Side-chain swaps in an antibody Fv designed against a plasmid stabilization protein

Target, a plasmid stabilization protein from an Acidobacteriota bacterium: MTRIAVRFHPEAEAEYLEALRWYRERSPMTAVRFEAEFSRSVEKIQQAPERWPRYLGDSRRFLLHQFPFEIVYQSSASLVLVLAVAHGHRRPGYWRGRV

Starting Fv: VH: QVQLQESGPGLVKPSETLSLTCTVSGGSGNFFLNHWGWIRQPPGKGLEWIGSIYSSGFTVYNPSLKSRVTISVDTSKNQFSLKMNSMTAADTAVYYCARLLLWHVSEDSGGVSITLDYWGQGTLVTVSS VL: QSALTQPPSVSGAPGQRVAISCTGSSANIGAGSDIHWYQQLPRTAPKLLIYGNNKRASGVPDRFSGSQSGTSASLVITGLQPEDEADYFCQSFDNSNIIIVFGTGTKVTVL

Co-folded model of the target and the binder:
């Protein structure tokens, strides 16, 4: 069983790294914890892309447990595309132009 | 499968700077998400962690080496590097690069566990005049 | 960096059971840190063997098992085979100081 490929929209990659920079400046260990939960979340999405709640358009979202972030993605038979790494206070659908 | 390969000089003069590069291949193409480490092993001796660099850019070093060590990453080349100043004969060792895999100790705790799930083959660095 | 303490060597005949201890302190193993184990065959890089105290990495035979209790962890090899002759290292992560700590290493000799 080959795992489905995961790719990030460049703006989603930037959002992830910006969140990490913000946490790192305040507490390096908090950034490490965010990295750990994020990686596990991507793995959960990769294992079962259709398991997580539908969201706007053809997207789905995965809510992080210990951090106020969500992973917005869309999937096909061969690819999971992460569209946003969104803080919970961002305007819903701000990422729709990335599709 | 992720593959790691160390490159750099095998011989360094005392007081000079060691510069090693680890080239990463075979991954999913998401190099920016990964975490990396350098480890060394003097001949016939144990493993010593040198330092780590996380996807955030955060670096942390072995306190005994911290004053002499810099680890950096070049995402565009899928590479990360080790720089160690003021080398002495005591620094002669096999140097390994490795990928760090981060885990939560439990779902609801803040505790993190780290494994080194992929290692390079290692490169011997000899410090000799 | 403080190391986790392991015996320098252990030995056994083929088919025997050997155990390797990994001793830390209340500040590391005793504080709930996971212990991982690596096998290093002669002239090769280390390879992950046991993770999360007791889970075998992919392809690792079930004669290898790990456990943790108090300030100590243990790797047990049952049914010792000639190919098990290697160096074995435990490893933990110190969440307070954000550092990786290796054990001192144990050479397993098959007689």
């Amino acid at each position: 069983m080959t795992r489905i490929a995961v790719r990030f929209h460049p703006e989603a990659e930037a959002e992830y790294l910006e969140a990490l920079r913000w946490y790192r400046e305040r507490s390096p260990m908090t950034a490490v914890r965010f990295e750990a939960e994020f990686s596990r979340s991507v793995e959960k999405i990769q294992q079962a892309p259709e398991r997580w709640p539908r969201y706007l358009g053809d997207s789905r979202r995965f809510l992080l447990h210990q951090f106020p972030f969500e992973i917005v993605y869309q999937s096909s038979a061969s690819l999971v595309l992460v569209l946003a790494v969104a803080h919970g206070h961002r305007r819903p659908g701000y990422w729709r132009g990335r599709v | 499968q992720v593959q790691l390969q160390e490159s750099g000089p095998g011989l360094v003069k005392p007081s000079e700077t060691l510069s090693l590069t680890c080239t990463v291949s075979g991954g999913s193409g998401n190099f920016f998400l990964n975490h990396w480490g350098w480890i060394r092993q003097p001949p016939g001796k144990g493993l010593e962690w040198i330092g780590s660099i996380y996807s955030s850019g955060f670096t942390v070093y072995n306190p005994s080496l911290k004053s002499r060590v810099t680890i950096s990453v070049d995402t565009s080349k899928n590479q990360f590097s080790l720089k160690m100043n003021s080398m002495t004969a005591a620094d002669t060792a096999v140097y390994y690069c490795a990928r760090l895999l981060l885990w939560h100790v439990s779902e609801d705790s803040g505790g993190v566990s780290i494994t080194l799930d992929y290692w390079g083959q290692g490169t011997l660095v000899t410090v000799s005049s | 960096q403080s190391a986790l303490t392991q015996p320098p060597s252990v030995s056994g005949a083929p088919g025997q059971r050997v155990a390797i201890s990994c001793t830390g302190s209340s500040a590391n193993i005793g504080a709930g840190s996971d212990i991982h184990w690596y096998q290093q065959l002669p002239r090769t890089a280390p390879k992950l063997l046991i993770y999360g105290n007791n889970k075998r990495a992919s392809g690792v035979p079930d004669r290898f098992s790990g456990s943790q209790s108090g300030t100590s962890a243990s790797l047990v090899i049952t049914g010792l085979q000639p190919e098990d002759e290697a160096d074995y290292f435990c490893q933990s992560f110190d969440n307070s100081n954000i550092i990786i700590v290796f054990g001192t290493g144990t050479k397993v000799t098959v007689l």

The site is a largely helical surface running from Glu13 to Lys44, flanked by a strand at Val6 to Phe8 and a loop at His65 and Gln66. CDR-H1 lies against Phe8, Tyr16 and Phe38, and CDR-H2 meets Leu20, Arg24 and Glu35. CDR-H3 stretches from Met29 to Gln66, while CDR-L3 covers Pro28 and Met29.

Binder residues carry the prefix H: (heavy) or L: (light) and are numbered sequentially along each chain; unprefixed residues belong to the target. All structures and effects on binding come from computational prediction, not laboratory measurement. Each mutant is built on and compared with the working design, the best one so far.

Mutant 1. The H:F58L variant is predicted to be a greatly improved binder. Leucine rests against Arg24 and Pro28, as phenylalanine did, while H:Phe32 gains contact with Leu17 and H:Val112 with Ala36. The smaller side chain may let the Fv settle more closely onto the helices. This becomes the working design.

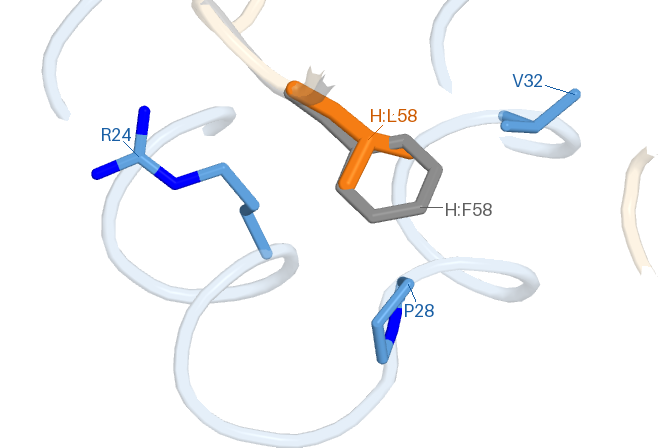
H:F58L beside Arg24, Pro28 and Val32, with the old side chain gray, the new one orange and target residues blue. Throughout, dashed lines are the polar contacts of just the one model drawn; the discussion ignores those that don't recur across predictions.

Mutant 2. The prediction is that H:G57E weakens binding. Glycine only grazed Arg24, whereas glutamate forms salt bridges with Arg21 and Arg24 and contacts Leu17 and Leu20. However, H:Ser56 loses Leu20, H:Tyr54 loses Val32, and H:Ser55 loses its backbone hydrogen bond to Glu35. Disturbing the loop apparently costs more than the charge pairing returns.

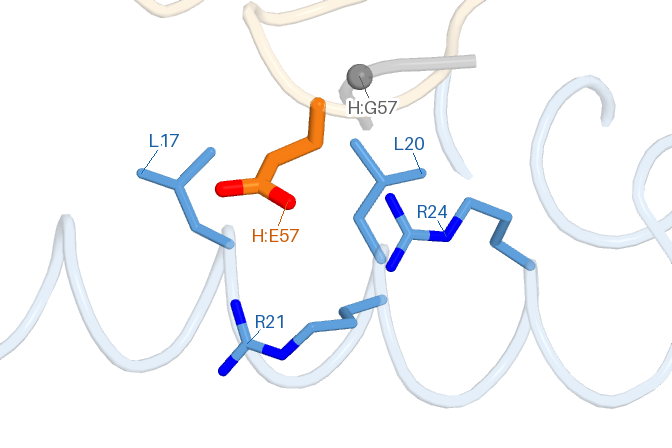
H:G57E with Leu17, Leu20, Arg21 and Arg24.

Mutant 3. With H:N30Y, H:L33W and L:N95L, the binder is expected to hold the target far less firmly. H:Tyr30 keeps the hydrogen bond to the Val6 backbone but leaves Phe8, H:Trp33 trades Phe38 for Glu13, and L:Leu95 extends from Met29 to Val32 and Arg33. H:Phe32 loses Phe8 and Tyr16. Crowding of the aromatic patch is plausible, although no swap is isolated.

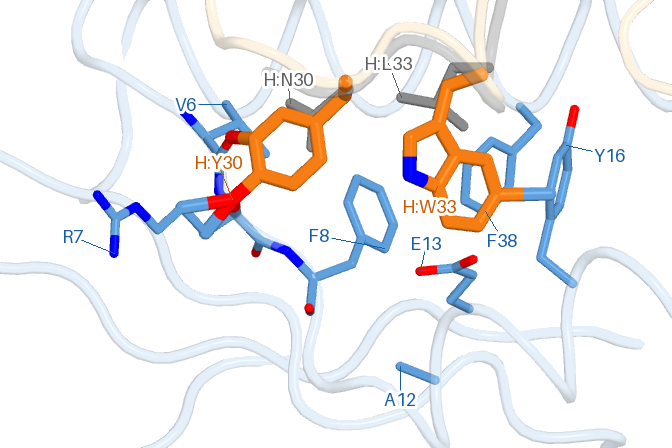
H:L33W and H:N30Y near Val6, Arg7, Phe8, Glu13, Tyr16 and Phe38.

Mutant 4. Once H:G57L, H:L102W and H:S109G are introduced, the modelled binder becomes much weaker. H:Leu57 lies against Leu20, Arg21 and Arg24, and its neighbours lose the same contacts as in mutant 2. H:Trp102 hydrogen-bonds to Glu35 but exchanges Ala36 for Val32, and position H:109 loses its backbone hydrogen bond to Gln66. Any of these could contribute.

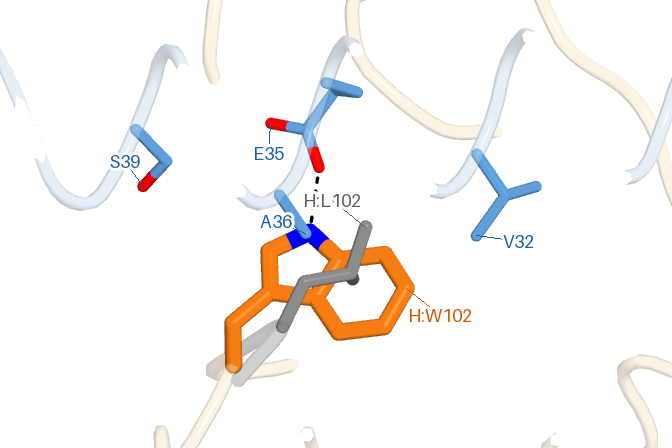
H:L102W with Val32, Glu35, Ala36 and Ser39.

Mutant 5. The variant combining H:S56N, H:L58F and H:H104G is predicted to bind far less tightly than the working design. H:Asn56 hydrogen-bonds to Arg24 but lacks serine's bonds to Glu35. The restored H:Phe58 touches Arg24 without Pro28, and H:Gly104 gives up histidine's hold on Ala36 and Glu37. Reversing the first swap probably hurts, but its share cannot be separated from the other losses.

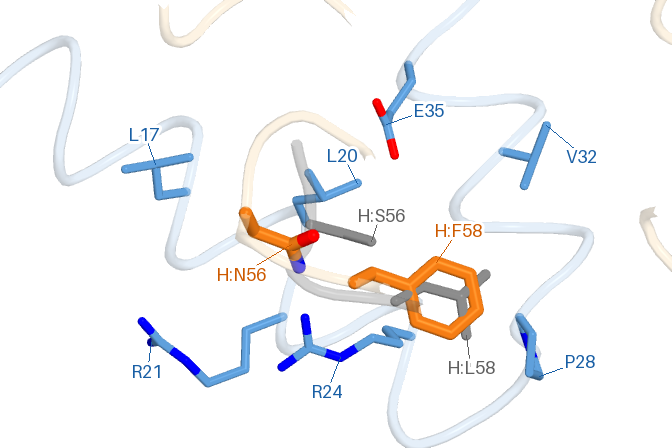
H:S56N and H:L58F near Leu17, Leu20, Arg24, Pro28 and Glu35.

Mutant 6. The H:F32Y variant behaves in the prediction as a severely compromised binder. Phenylalanine lay among Phe8, Glu13, Tyr16 and Leu17; tyrosine retains only Glu13, to which it hydrogen-bonds. H:Leu33 also loses Phe38, and H:Ser55 its bond to Tyr16. The hydroxyl seems to draw the ring away from its hydrophobic partners.

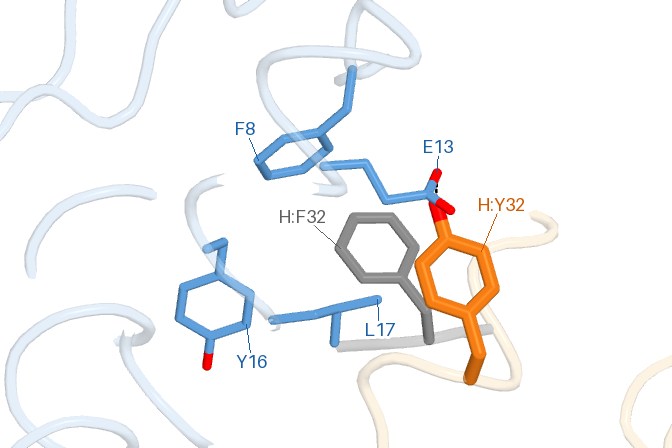
H:F32Y with Phe8, Glu13, Tyr16 and Leu17.

Mutant 7. The expectation is that H:S56W greatly weakens binding. Serine fitted against Leu20 and Arg24 and hydrogen-bonded to Arg24 and Glu35. The mutant cannot be placed reliably on the target, so its contacts are unknown. An indole is probably too large for this space.

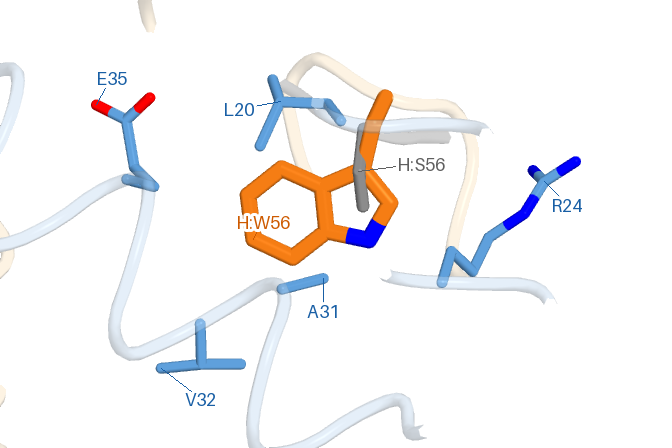
H:S56W with Leu20, Arg24, Ala31, Val32 and Glu35.

Mutant 8. With H:F32I, the modelled binder holds the target much less firmly. Isoleucine keeps Glu13 and Leu17 but misses Phe8 and Tyr16, and the hydrogen bonds from H:Asn30 to Val6 and H:Ser55 to Tyr16 disappear. Together with mutant 6, this suggests that the position needs a flat, nonpolar ring, and that hydrophobicity alone is insufficient.

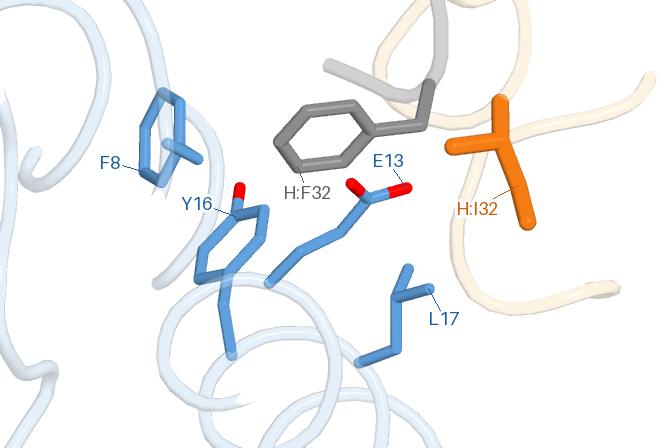
H:F32I with Phe8, Glu13, Tyr16 and Leu17.

Mutant 9. Once H:L102W is introduced alone, the binder is predicted to become far weaker. Leucine sat against Glu35 and Ala36, whereas tryptophan contacts Val32 and Ala36. H:His104 no longer packs against Ala36 and Glu37, and H:Ser56 loses its side-chain bond to Glu35. The large ring appears to unseat nearby residues, and may also account for much of the loss in mutant 4.

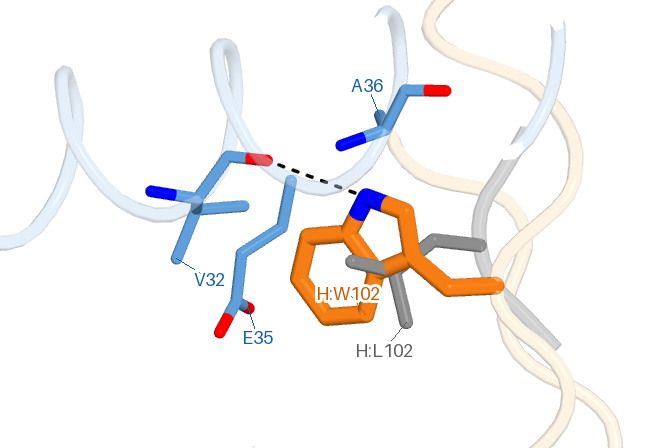
H:L102W with Val32, Glu35 and Ala36.

Mutant 10. The H:G110Q variant is expected to bind about as well as the working design. Glycine brushed Met29 and Arg33, and glutamine lies along Arg33 without altering other contacts. The position evidently has room for a flexible polar side chain, with no clear benefit. The swap is not kept.

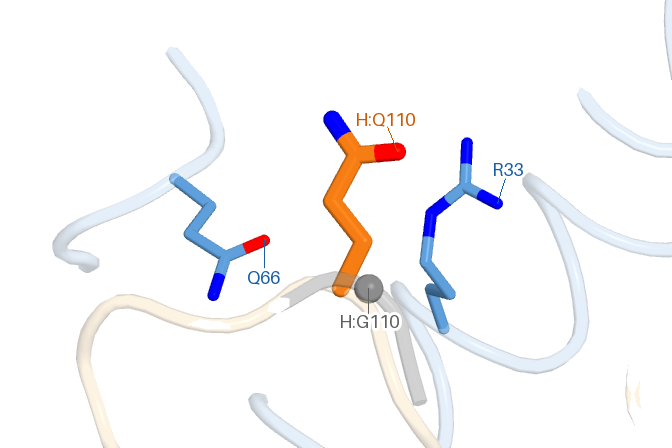
H:G110Q with Arg33 and Gln66.

Mutant 11. The variant carrying H:S55K, H:D108E and H:V112P is computed to be a badly compromised binder. No dependable bound structure emerges. Previously, H:Ser55 hydrogen-bonded to Tyr16 and Glu35, H:Asp108 lightly touched His65 and Gln66, and H:Val112 covered Met29, Val32, Arg33 and Ala36. Lysine might crowd CDR-H2 and proline might distort CDR-H3, but the cause is unresolved.

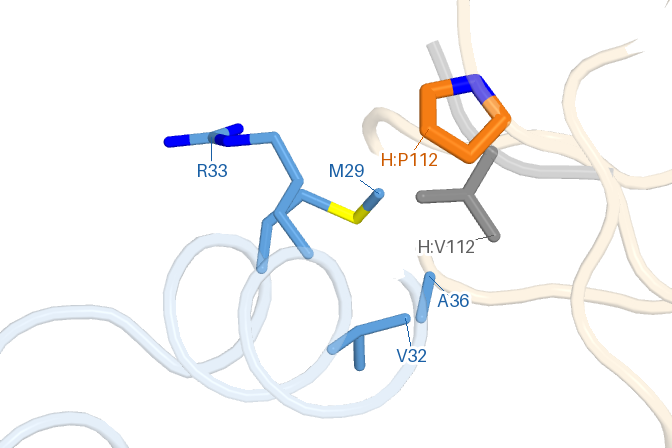
H:V112P laid onto the earlier design's pose, with Met29, Val32, Arg33 and Ala36.

Mutant 12. The prediction is that H:S55G, H:W103Y and H:G110K together strengthen binding. H:Gly55 keeps the backbone hydrogen bond to Glu35 but lacks serine's side-chain bonds to Tyr16 and Glu35. H:Tyr103 only skims Ala36, as tryptophan did, and H:Lys110 now rests on Arg33. H:Ser56 loses its side-chain bond to Glu35, and H:Val112 loses Val32. These contacts do not explain the gain, and no single swap can be credited. All three enter the working design.

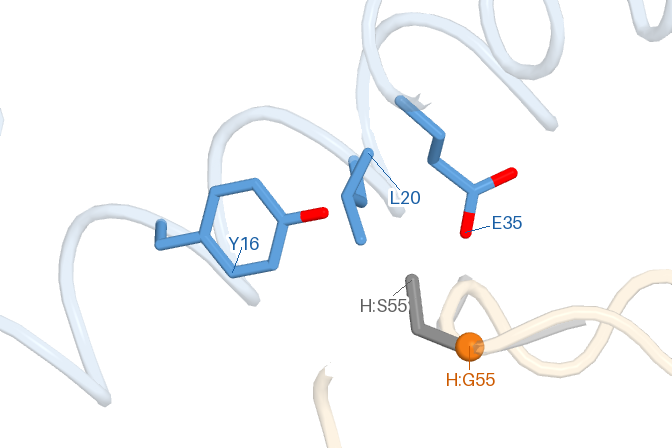
H:S55G with Tyr16, Leu20 and Glu35.

Mutant 13. With H:S28R, the binder is expected to hold the target about as firmly as before. Neither serine nor arginine makes a persistent target contact, so the added charge presumably stays in solvent. The swap is not kept.

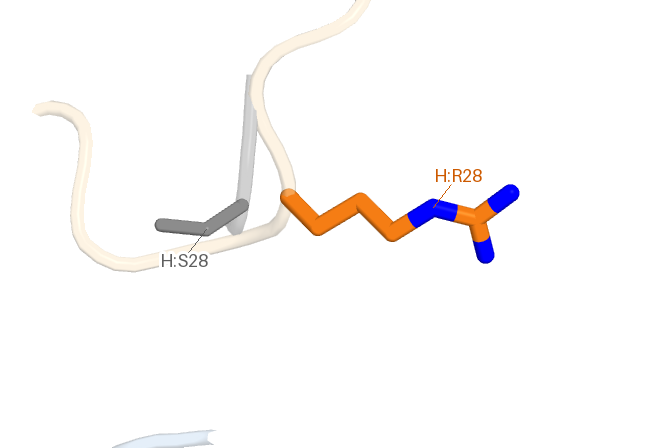
H:S28R, with no target residue near enough to be drawn.

Mutant 14. Once H:H35Q, H:G57L and H:D108W are introduced, the modelled binder becomes weaker. H:Gln35 adds hydrogen bonds to Glu35 and Ser39, while H:Trp108 forfeits aspartate's bond to His65. H:Leu57 again meets Leu20, Arg21 and Arg24, as H:Ser56 loses Leu20 and its backbone bond to Arg24, and H:Gly55 its bond to Glu35. This resembles the earlier disturbances of CDR-H2, though the other swaps may contribute.

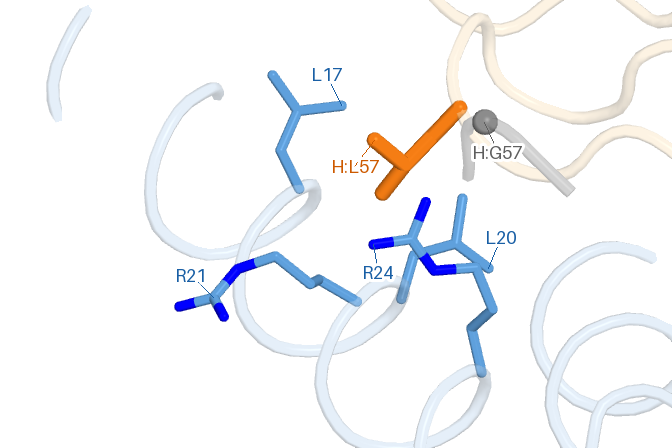
H:G57L with Leu17, Leu20, Arg21 and Arg24.

Mutant 15. The H:G57E variant, now built on mutant 12, is predicted to bind less tightly than the working design. The salt bridges to Arg21 and Arg24 return, but H:Gly55 and H:Ser56 lose the same contacts as in mutant 14. Both side chains tried at H:57 seem to displace their neighbours, which points to a need for glycine's small size or backbone freedom.

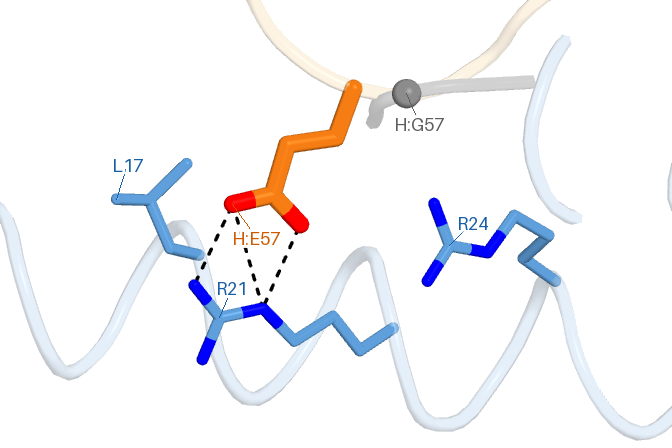
H:G57E with Leu17, Arg21 and Arg24.

Mutant 16. The L:I98F variant behaves in the prediction as a compromised binder. Phenylalanine keeps isoleucine's contacts with Pro28 and Met29 and adds Val32, but L:Phe93 loses Met29 and H:Leu58 loses Arg24. The ring probably crowds this junction of the two chains.

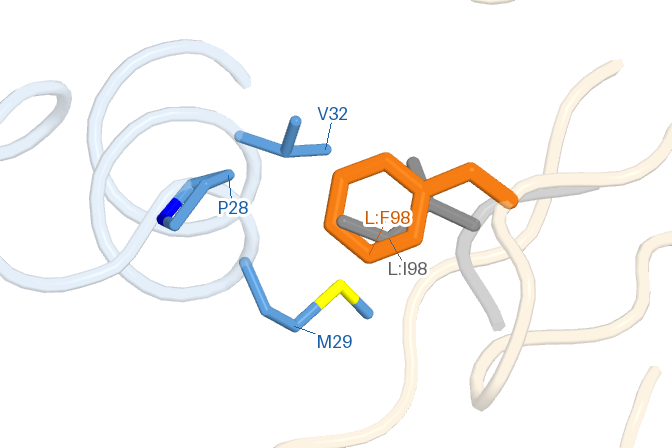
L:I98F with Pro28, Met29 and Val32.

The best design is mutant 12, which carries H:S55G, H:F58L, H:W103Y and H:G110K. It is predicted to bind far better than the starting Fv, and its interface is modelled with confidence.

Final Fv: VH: QVQLQESGPGLVKPSETLSLTCTVSGGSGNFFLNHWGWIRQPPGKGLEWIGSIYGSGLTVYNPSLKSRVTISVDTSKNQFSLKMNSMTAADTAVYYCARLLLYHVSEDSKGVSITLDYWGQGTLVTVSS VL: QSALTQPPSVSGAPGQRVAISCTGSSANIGAGSDIHWYQQLPRTAPKLLIYGNNKRASGVPDRFSGSQSGTSASLVITGLQPEDEADYFCQSFDNSNIIIVFGTGTKVTVL

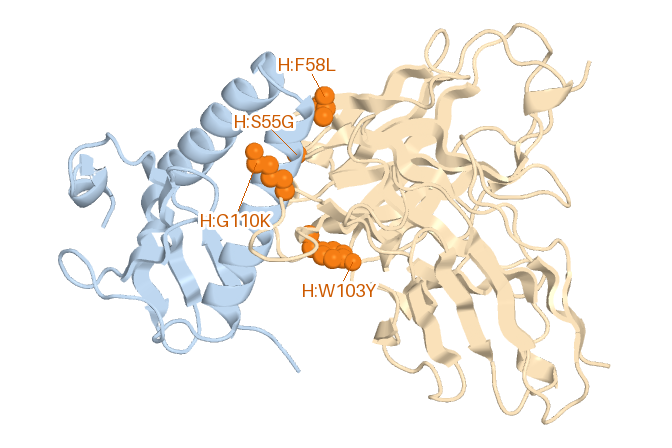
The whole final complex, with the target pale blue, the binder pale orange and side chains that differ from the start as orange spheres.

Against this target, the predictions favor closely fitting side chains over added bulk. The patch around Phe8, Tyr16 and Phe38 suits phenylalanine at H:32, supported by H:Leu33 and H:Asn30. The surface at Leu20, Arg24 and Glu35 suits a compact CDR-H2, with small residues at H:55 and H:56 making backbone hydrogen bonds, glycine at H:57 and leucine at H:58. Medium-sized aliphatic residues suit H:102, against Ala36, and L:98, against Pro28 and Met29.

The favored design also retains H:His104 and H:Val112 around Arg33 and Ala36, the H:Glu107 salt bridge to Lys44, and hydrogen bonds to His65 and Gln66, although none of these is tested alone. Positions H:28 and H:110 appear to tolerate long polar side chains. The predictions argue against tyrosine or isoleucine at H:32, tryptophan at H:56 or H:102, and phenylalanine at H:58 or L:98. They also disfavor new contacts, even salt bridges from H:57, that cost neighbouring residues their fit.